# Nanobody design against chromosomal protein MC1

The target was MC1, an archaeal chromosomal protein, here from the DPANN group and possibly a single domain of it.

Target sequence: MVKKFYIIRSGKNPKNSKDTEHVFTGASPRQAALKAAKRGYTNFMFRERGRRNSDGTVTIHVFKGSWKLVKYPRENKPSWLPDKIRMPVVKKVQTARVEEI

Starting nanobody: EVQLVESGGGLVQAGGSLRLFCAASGFDFEVNYMAWLRQAPGKRREWVALIDVEGKTSYADSVKDRFTISRDNAKNTVSLQMNSLKPEDTAIYFCARIDSDARLLWGQGTQVTVSS

Co-folded model of the target and the binder:
Amino acid sequence: MVKKFYIIRSGKNPKNSKDTEHVFTGASPRQAALKAAKRGYTNFMFRERGRRNSDGTVTIHVFKGSWKLVKYPRENKPSWLPDKIRMPVVKKVQTARVEEI
Amino acid sequence: EVQLVESGGGLVQAGGSLRLFCAASGFDFEVNYMAWLRQAPGKRREWVALIDVEGKTSYADSVKDRFTISRDNAKNTVSLQMNSLKPEDTAIYFCARIDSDARLLWGQGTQVTVSS
């Protein structure tokens, strides 16, 4: 249950990206990305704080995030709940290795 | 492994209060809907309360204003504060999770018995 810190990177692509003040925690890049999607991030990238690859590069994780309408479980759906629910979802677009933070 | 473990059940007199807890593990807790369901003797399992990923709550009319569902995303826990308990609240209470495929998963349950 070790939580890691993922720093949102600004920029159009990983190679030109720079750290921002926005951080999401998670046990994995996917978990952190889901939290970002929940906060409304749709196209984003981040890096693990304090992590470098053995070749000195930093890994940038690139994601797309959105909200998905899913149907309610069929068992005894109460009338006071809507027919569908909203959940954050993510898709990993790529990872990239970059030399500068 | 996904696990939901309920606790806090017991025997309480009518008009009393009880707080149920659910410890969750093995899934992305913060981005899942969480719920409490209950099953009274001889009855079907029914929805009691729901809390969405943004913290918005919904309740069955029979428990509204008496029960409060809450979540602690830092501890991966869900709780149900039950006030002004009535004999008809007697049931096995189940903590439940709704995943992105709308699959409902629940734990073993905790017994709540309200005596008059």

The target site combined a lysine-rich helical patch (Gln31 to Lys38), strands (Trp67 to Val70, Arg86 to Val89) and the largely hydrophobic, proline-rich loop between those strands. Mutations are all in the binder, numbered sequentially rather than by an antibody scheme. Every structure and outcome here was computed, and none was measured in a lab.

## I98Y and S100W

In CDR3, Ile98 rested against the target's Tyr72, Pro73 and Ile85, while Ser100 grazed Lys68, Val70 and Met87. The variant was a much poorer predicted binder than the start. It had no reliable pose, perhaps because the large rings did not fit.

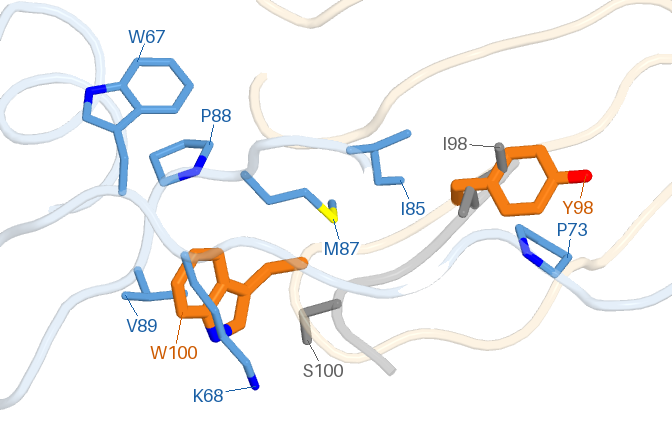
I98Y and S100W on the earlier pose near Pro73, Ile85 and Met87, with old side chains gray, new ones orange and target residues blue. The close-ups each come from a single predicted structure, whose polar contacts are dashed; only those that persist from model to model count as bonds in the text.

## E30K, I98V and D99P

Glu30 of CDR1 formed salt bridges with the target's Lys35 and Lys38, Ile98 lay on the loop, and Asp99 brushed Met87. The mutations were predicted to be very damaging. No dependable pose emerged; charge reversal beside lysines, a smaller hydrophobe and a constrained backbone were all possible causes.

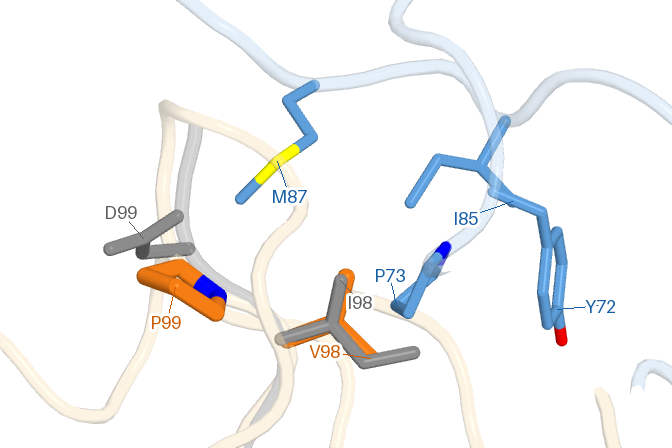
I98V and D99P on the earlier pose, near the target's Tyr72, Pro73, Ile85 and Met87.

## Y59D and S100W

Tyr59 of CDR2 only skimmed the target's Trp80, and Ser100 sat at the strands' edge. The pair was predicted to destabilize the complex. The pose was again uncertain, casting suspicion on the recurring Trp100.

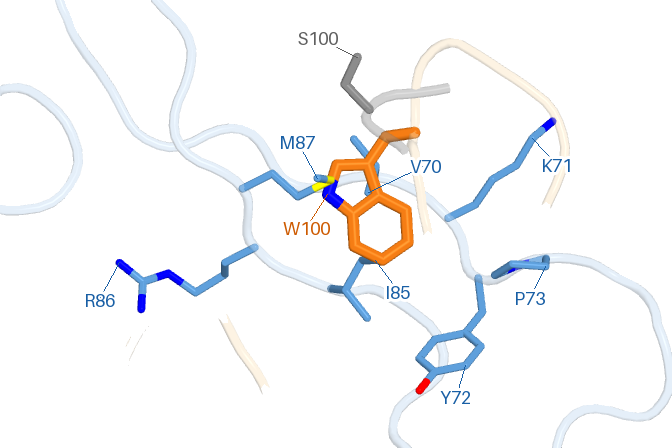
S100W on the earlier pose, near the target's Val70, Ile85 and Met87.

## D28Y and L104I

Asp28 paired with the target's Arg30 and touched Leu34, while Leu104 lay on Pro73. The mutations were predicted to be tolerated, without gain, so the start remained the running best. In a shifted pose, Tyr28 covered Arg30, Gln31 and Leu34, and Ile104 met Trp80. New packing may have offset lost salt bridges, including binder Glu54's to Arg86.

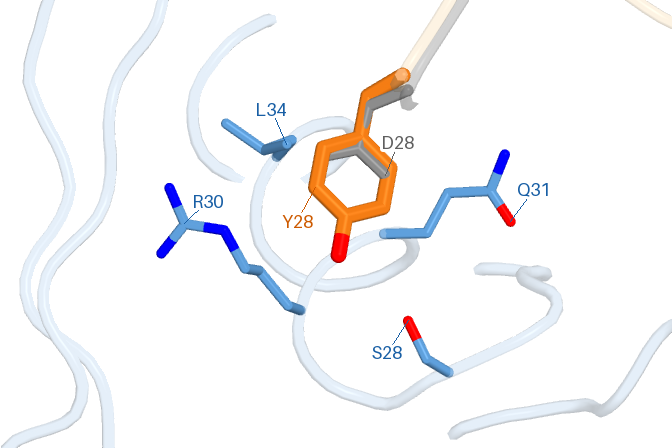
D28Y beside the target's Arg30, Gln31 and Leu34.

## D28L and Y33N

Asp28 again gave up its salt bridge to the target's Arg30. Tyr33 had lain across Ile85, Arg86 and Met87, hydrogen bonding to the Arg86 backbone. This was a better predicted binder and became the running best.

Leu28 settled against Gln31, Leu34 and Lys35, while Asn33 kept the Ile85 contact and the hydrogen bond. Leucine plausibly suited the helix's nonpolar atoms, and a small polar residue seemed sufficient at the strand edge, though neither mutation was tested alone.

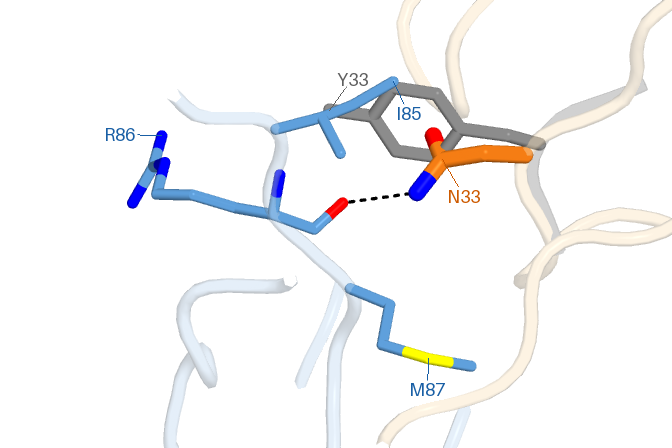
Y33N beside the target's Ile85, Arg86 and Met87.

## N33Y, S58K and S100V

Asn33 bonded to the target's Arg86 backbone, Ser58 touched Trp80, and Ser100 now rested on Met87. The modelled interface deteriorated. Tyr33 regained Met87, Val100 stayed on it, and Lys58 hydrogen bonded to the Trp80 backbone. Binder Trp47 and Ala60 lost packing on the target loop, which may have outweighed these contacts.

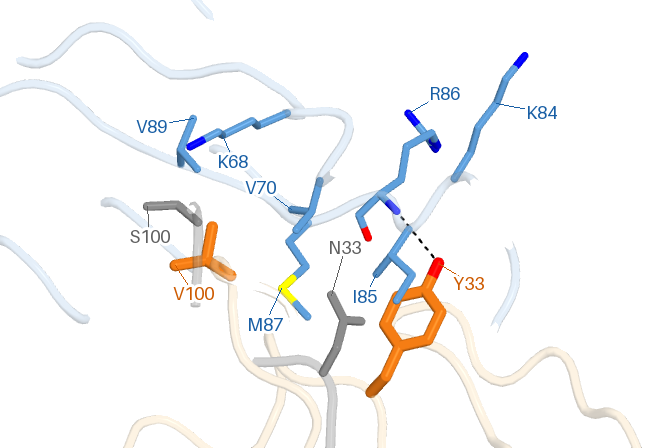
N33Y and S100V near the target's Val70, Ile85, Arg86 and Met87.

## V53W and S100M

Val53 nestled among the target's Lys38, Trp67, Met87 and Pro88, and Ser100 adjoined Met87. The result was a poorer predicted binder. Trp53 added a hydrogen bond to the Arg86 backbone, and Met100 reached Val89 and Lys68, but binder Glu30 lost its backbone hydrogen bond to Lys38. The large indole may have nudged CDR1 out of place.

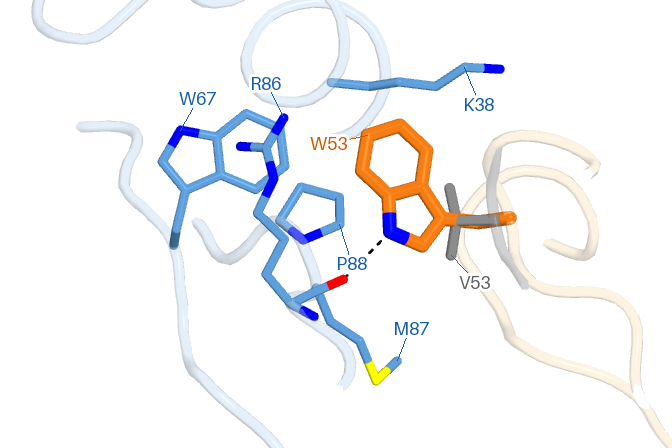
V53W among the target's Lys38, Trp67, Arg86 and Pro88.

## S58R, S100A and D101E

Ser58 contacted the target's Trp80, Ser100 contacted Met87, and Asp101 hardly reached Lys68. Predicted binding was essentially unchanged, and the mutations were not kept. Arg58 stretched along Trp80, Leu81 and Pro82, Ala100 made a backbone hydrogen bond to Lys68, and Glu101 found no stable partner. The added contacts brought no evident benefit.

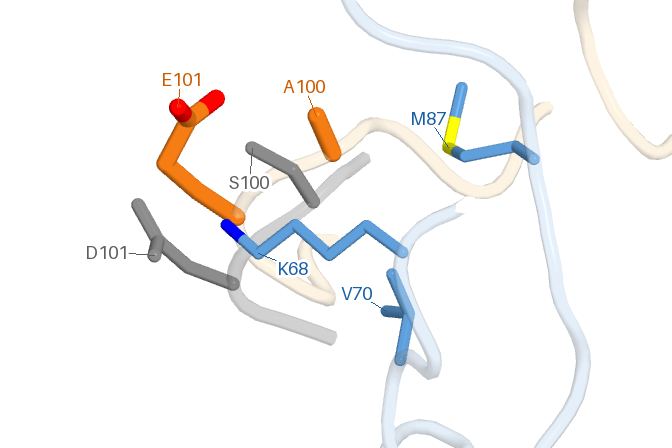
S100A and D101E near the target's Lys68, Val70 and Met87.

## L28A and E30L

Both residues faced the target helix, Leu28 covering Gln31, Leu34 and Lys35, and Glu30 pairing with Lys38. The mutations were predicted to be damaging. Ala28 reached only Gln31, and Leu30 lay against the lysines without a salt bridge. Reduced packing, lost charge pairing or both could explain it.

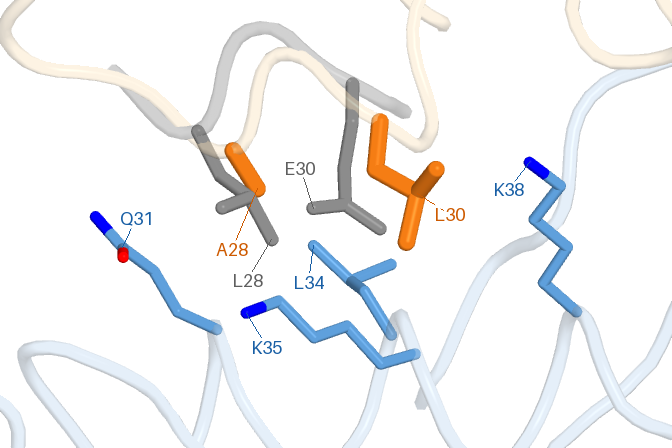
L28A and E30L facing the target's Gln31, Leu34, Lys35 and Lys38.

## L28M and S100W

Leu28 sat on the target helix and Ser100 on Met87. The change was predicted to destabilize the complex severely, and no credible pose was found. Since leucine to methionine is conservative, the rigid Trp100 was the likelier cause.

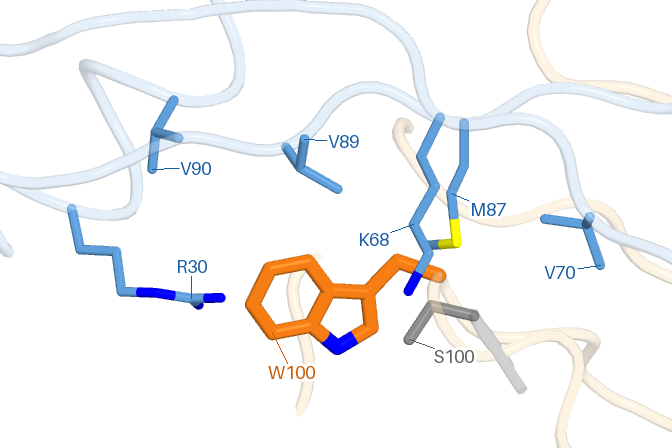
S100W on the earlier pose, near the target's Lys68, Val70, Met87 and Val89.

## S58Y, D101E and A102G

Ser58 touched the target's Trp80, Asp101 grazed Lys68, and Ala102 leaned on Lys71. The modelled interface improved, and all three mutations entered the running best.

Tyr58 lay against Trp80 and Pro82, Glu101 formed a salt bridge with Lys68, and Gly102 made only light contact. Aromatic rings pack well on tryptophan and proline, making Tyr58 a plausible contributor. Glu101 had formed no such bridge earlier, so glycine's flexibility may have helped position it.

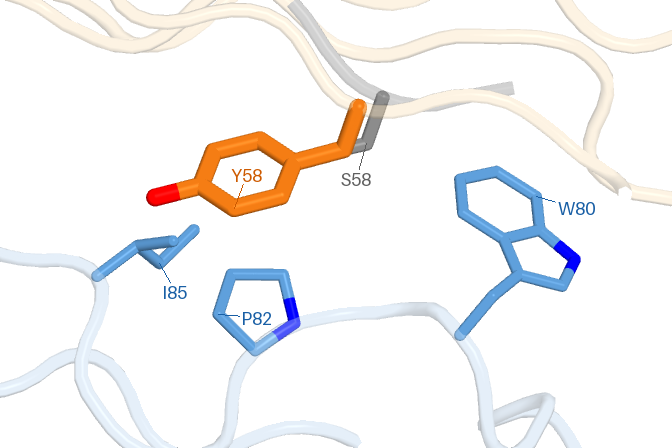
S58Y beside the target's Trp80, Pro82 and Ile85.

## G26S and D52N

Neither Gly26 in CDR1 nor Asp52 in CDR2 touched the target consistently. This step was predicted to be neutral and was not carried forward. The new residues also stayed clear of the target. Some contacts elsewhere lapsed, including binder Glu30's salt bridge to Lys38, without apparent cost.

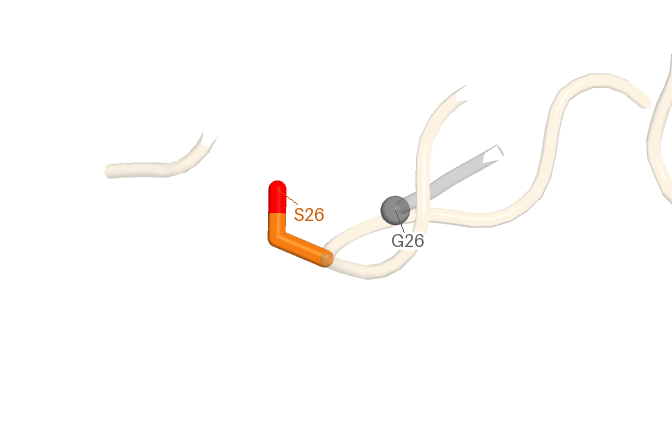
G26S, with no target residue close enough to draw.

## Y58N and S100R

Tyr58 covered the target's Trp80 and Pro82, and Ser100 touched Met87. The modelled interface deteriorated sharply. Asn58 made no lasting contact, while Arg100 lay on Leu34 and Met87, near the like-charged Arg30. Either the lost ring packing or the repulsion could have been responsible.

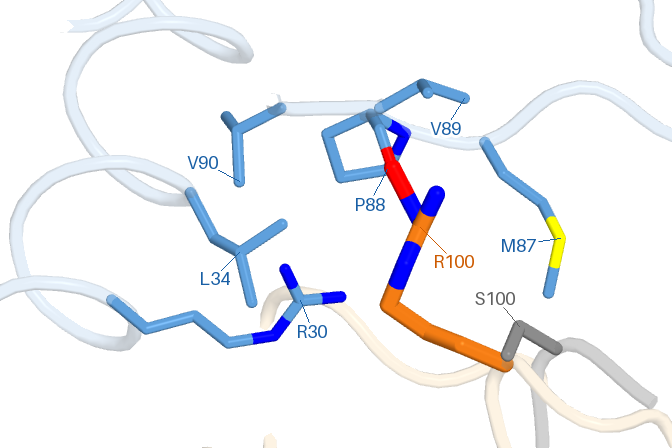
S100R near the target's Arg30, Leu34 and Met87, with the old binder laid onto the new pose.

## L28S, E30D and S100T

Leu28 lay along the target helix, Glu30 paired with Lys38, and Ser100 met Met87. Together the mutations gave a far poorer predicted binder. Ser28 scarcely reached the helix, and Asp30 made no salt bridge despite its charge. Thr100 kept Met87 and gained a backbone hydrogen bond to Lys68. The shortened CDR1 side chains probably lacked the necessary reach.

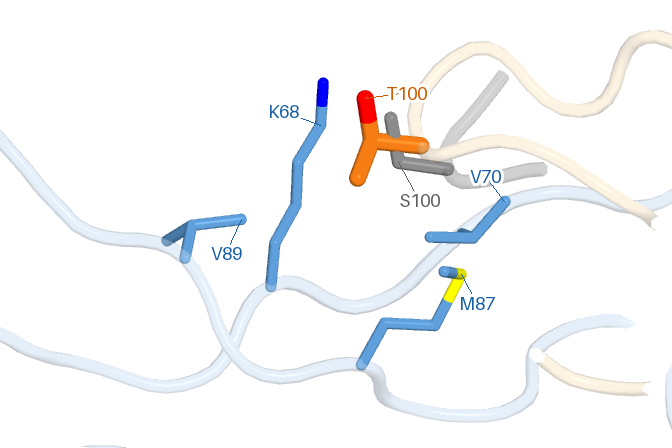
S100T near the target's Lys68, Val70, Met87 and Val89.

## E30I and N33W

Glu30 engaged the target's Lys35 and Lys38, while Asn33 met Ile85 and the Arg86 backbone. The pair was predicted to be highly damaging. Ile30 could not form a salt bridge. Trp33 spread onto Pro82 and Met87, but binder Leu50 lost Ile85 and Val53 lost Met87, suggesting that the ring displaced its neighbours.

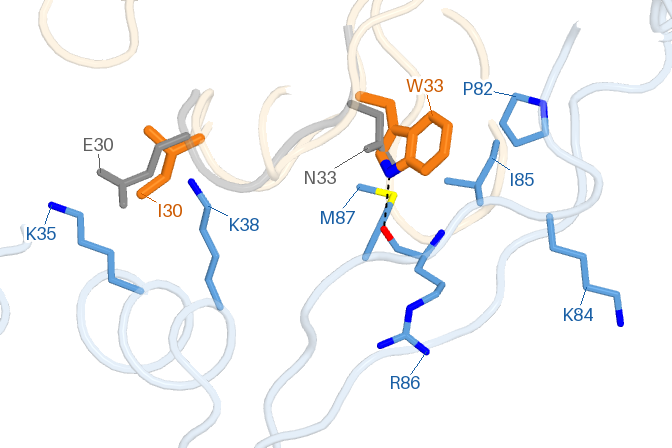
E30I and N33W near the target's Lys35, Lys38, Ile85, Arg86 and Met87.

## L28N, L50N and Y59Q

Leu28 rested on the target helix, Leu50 on Leu81 and Ile85, and Tyr59 only lightly on Trp80. Predicted binding fell steeply. The pose could not be placed with confidence, probably because polar amides made poor substitutes for leucines on nonpolar surfaces.

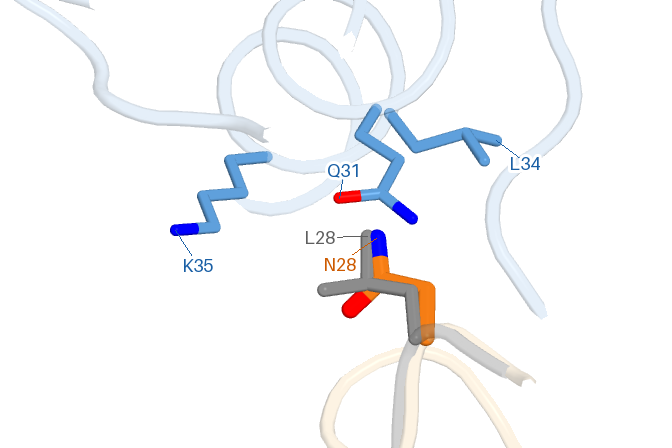
L28N on the earlier pose, facing the target's Gln31, Leu34 and Lys35.

## F29V and S100R

Phe29 had no persistent target contact, and Ser100 lay against Met87. The combination was predicted to stabilize the complex and became the running best.

Val29 made no contact either. Arg100 now lay along Lys68, despite their like charges, and its backbone hydrogen bonded to that of Lys71. Binder Glu30 switched its salt bridge from Lys38 to Lys35, Val31 gained Lys35, and Glu101 lost its bridge to Lys68. Val29 may have reshaped CDR1. Arg100 had sat differently in the variant with Y58N, so its effect likely depended on context.

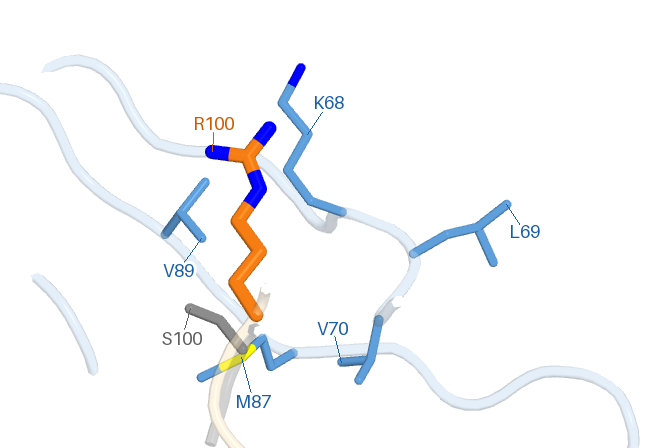
S100R near the target's Lys68, Val70 and Met87.

## E30R and V53I

Glu30 paired with the target's Lys35, and Val53 sat among Lys38, Trp67, Met87 and Pro88. The variant was predicted to destabilize the complex greatly. Ile53 retained all of valine's partners, whereas Arg30 put a positive charge beside Lys35. Replacing attraction with repulsion was the likelier cause.

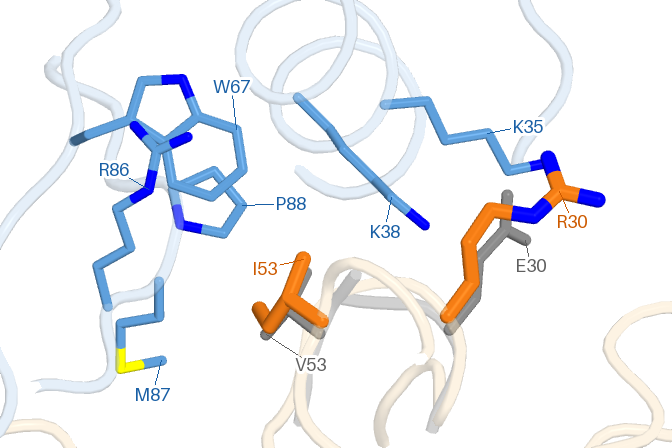
E30R and V53I near the target's Lys35, Lys38, Trp67 and Pro88.

## Y59F and G102Y

Tyr59 brushed the target's Trp80, and Gly102 shared a backbone hydrogen bond with Lys71. The mutations were predicted to be tolerated but no better, leaving the running best in place. Phe59 remained peripheral. Tyr102 packed along Val70 to Pro73 and on Ile85, possibly offsetting the loss of both its own and Arg100's backbone bonds to Lys71.

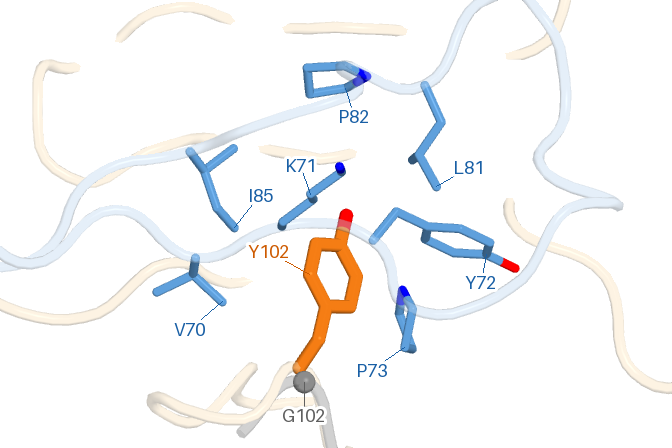
G102Y near the target's Val70, Lys71, Tyr72, Pro73 and Ile85.

## The resulting design

The best design overall carried D28L, F29V, Y33N, S58Y, S100R, D101E and A102G. It was a far better predicted binder than the start, with a confidently modelled interface.

Final sequence: EVQLVESGGGLVQAGGSLRLFCAASGFLVEVNNMAWLRQAPGKRREWVALIDVEGKTYYADSVKDRFTISRDNAKNTVSLQMNSLKPEDTAIYFCARIDREGRLLWGQGTQVTVSS

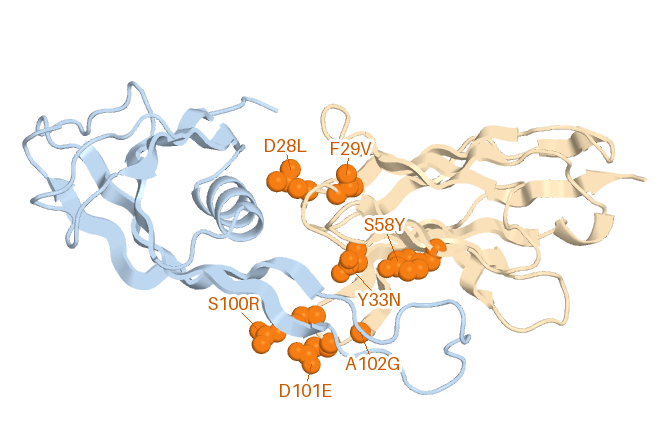
The final complex, with the target pale blue, the binder pale orange and side chains differing from the start as orange spheres.

## What the predictions favor

Because mutations came in groups, single-position preferences remain inferences. Against the target helix, the predictions favored leucine at binder position 28 and glutamate at 30, long enough to pair with Lys35 or Lys38. Every variant that replaced Glu30 fared worse, even with aspartate.

Along the strands, they favored compact side chains: Asn33 bonding to the Arg86 backbone, and Val53 packing on Trp67, Met87 and Pro88. The unmutated Glu54 supplied a salt bridge to Arg86. The target's Pro78 to Pro82 loop was best matched by nonpolar and aromatic groups, namely Trp47, Leu50, Tyr58 and Ala60. In CDR3, Arg100 and Gly102 bonded to the Lys71 backbone, although arginine was favorable in only one setting.

The predictions argued against positive charge at 30, tryptophan at 33, 53 or 100, and small or polar replacements for Leu28, Leu50 and Tyr58. Extra contacts from a larger side chain were often accompanied by losses nearby and did not by themselves make a better predicted binder.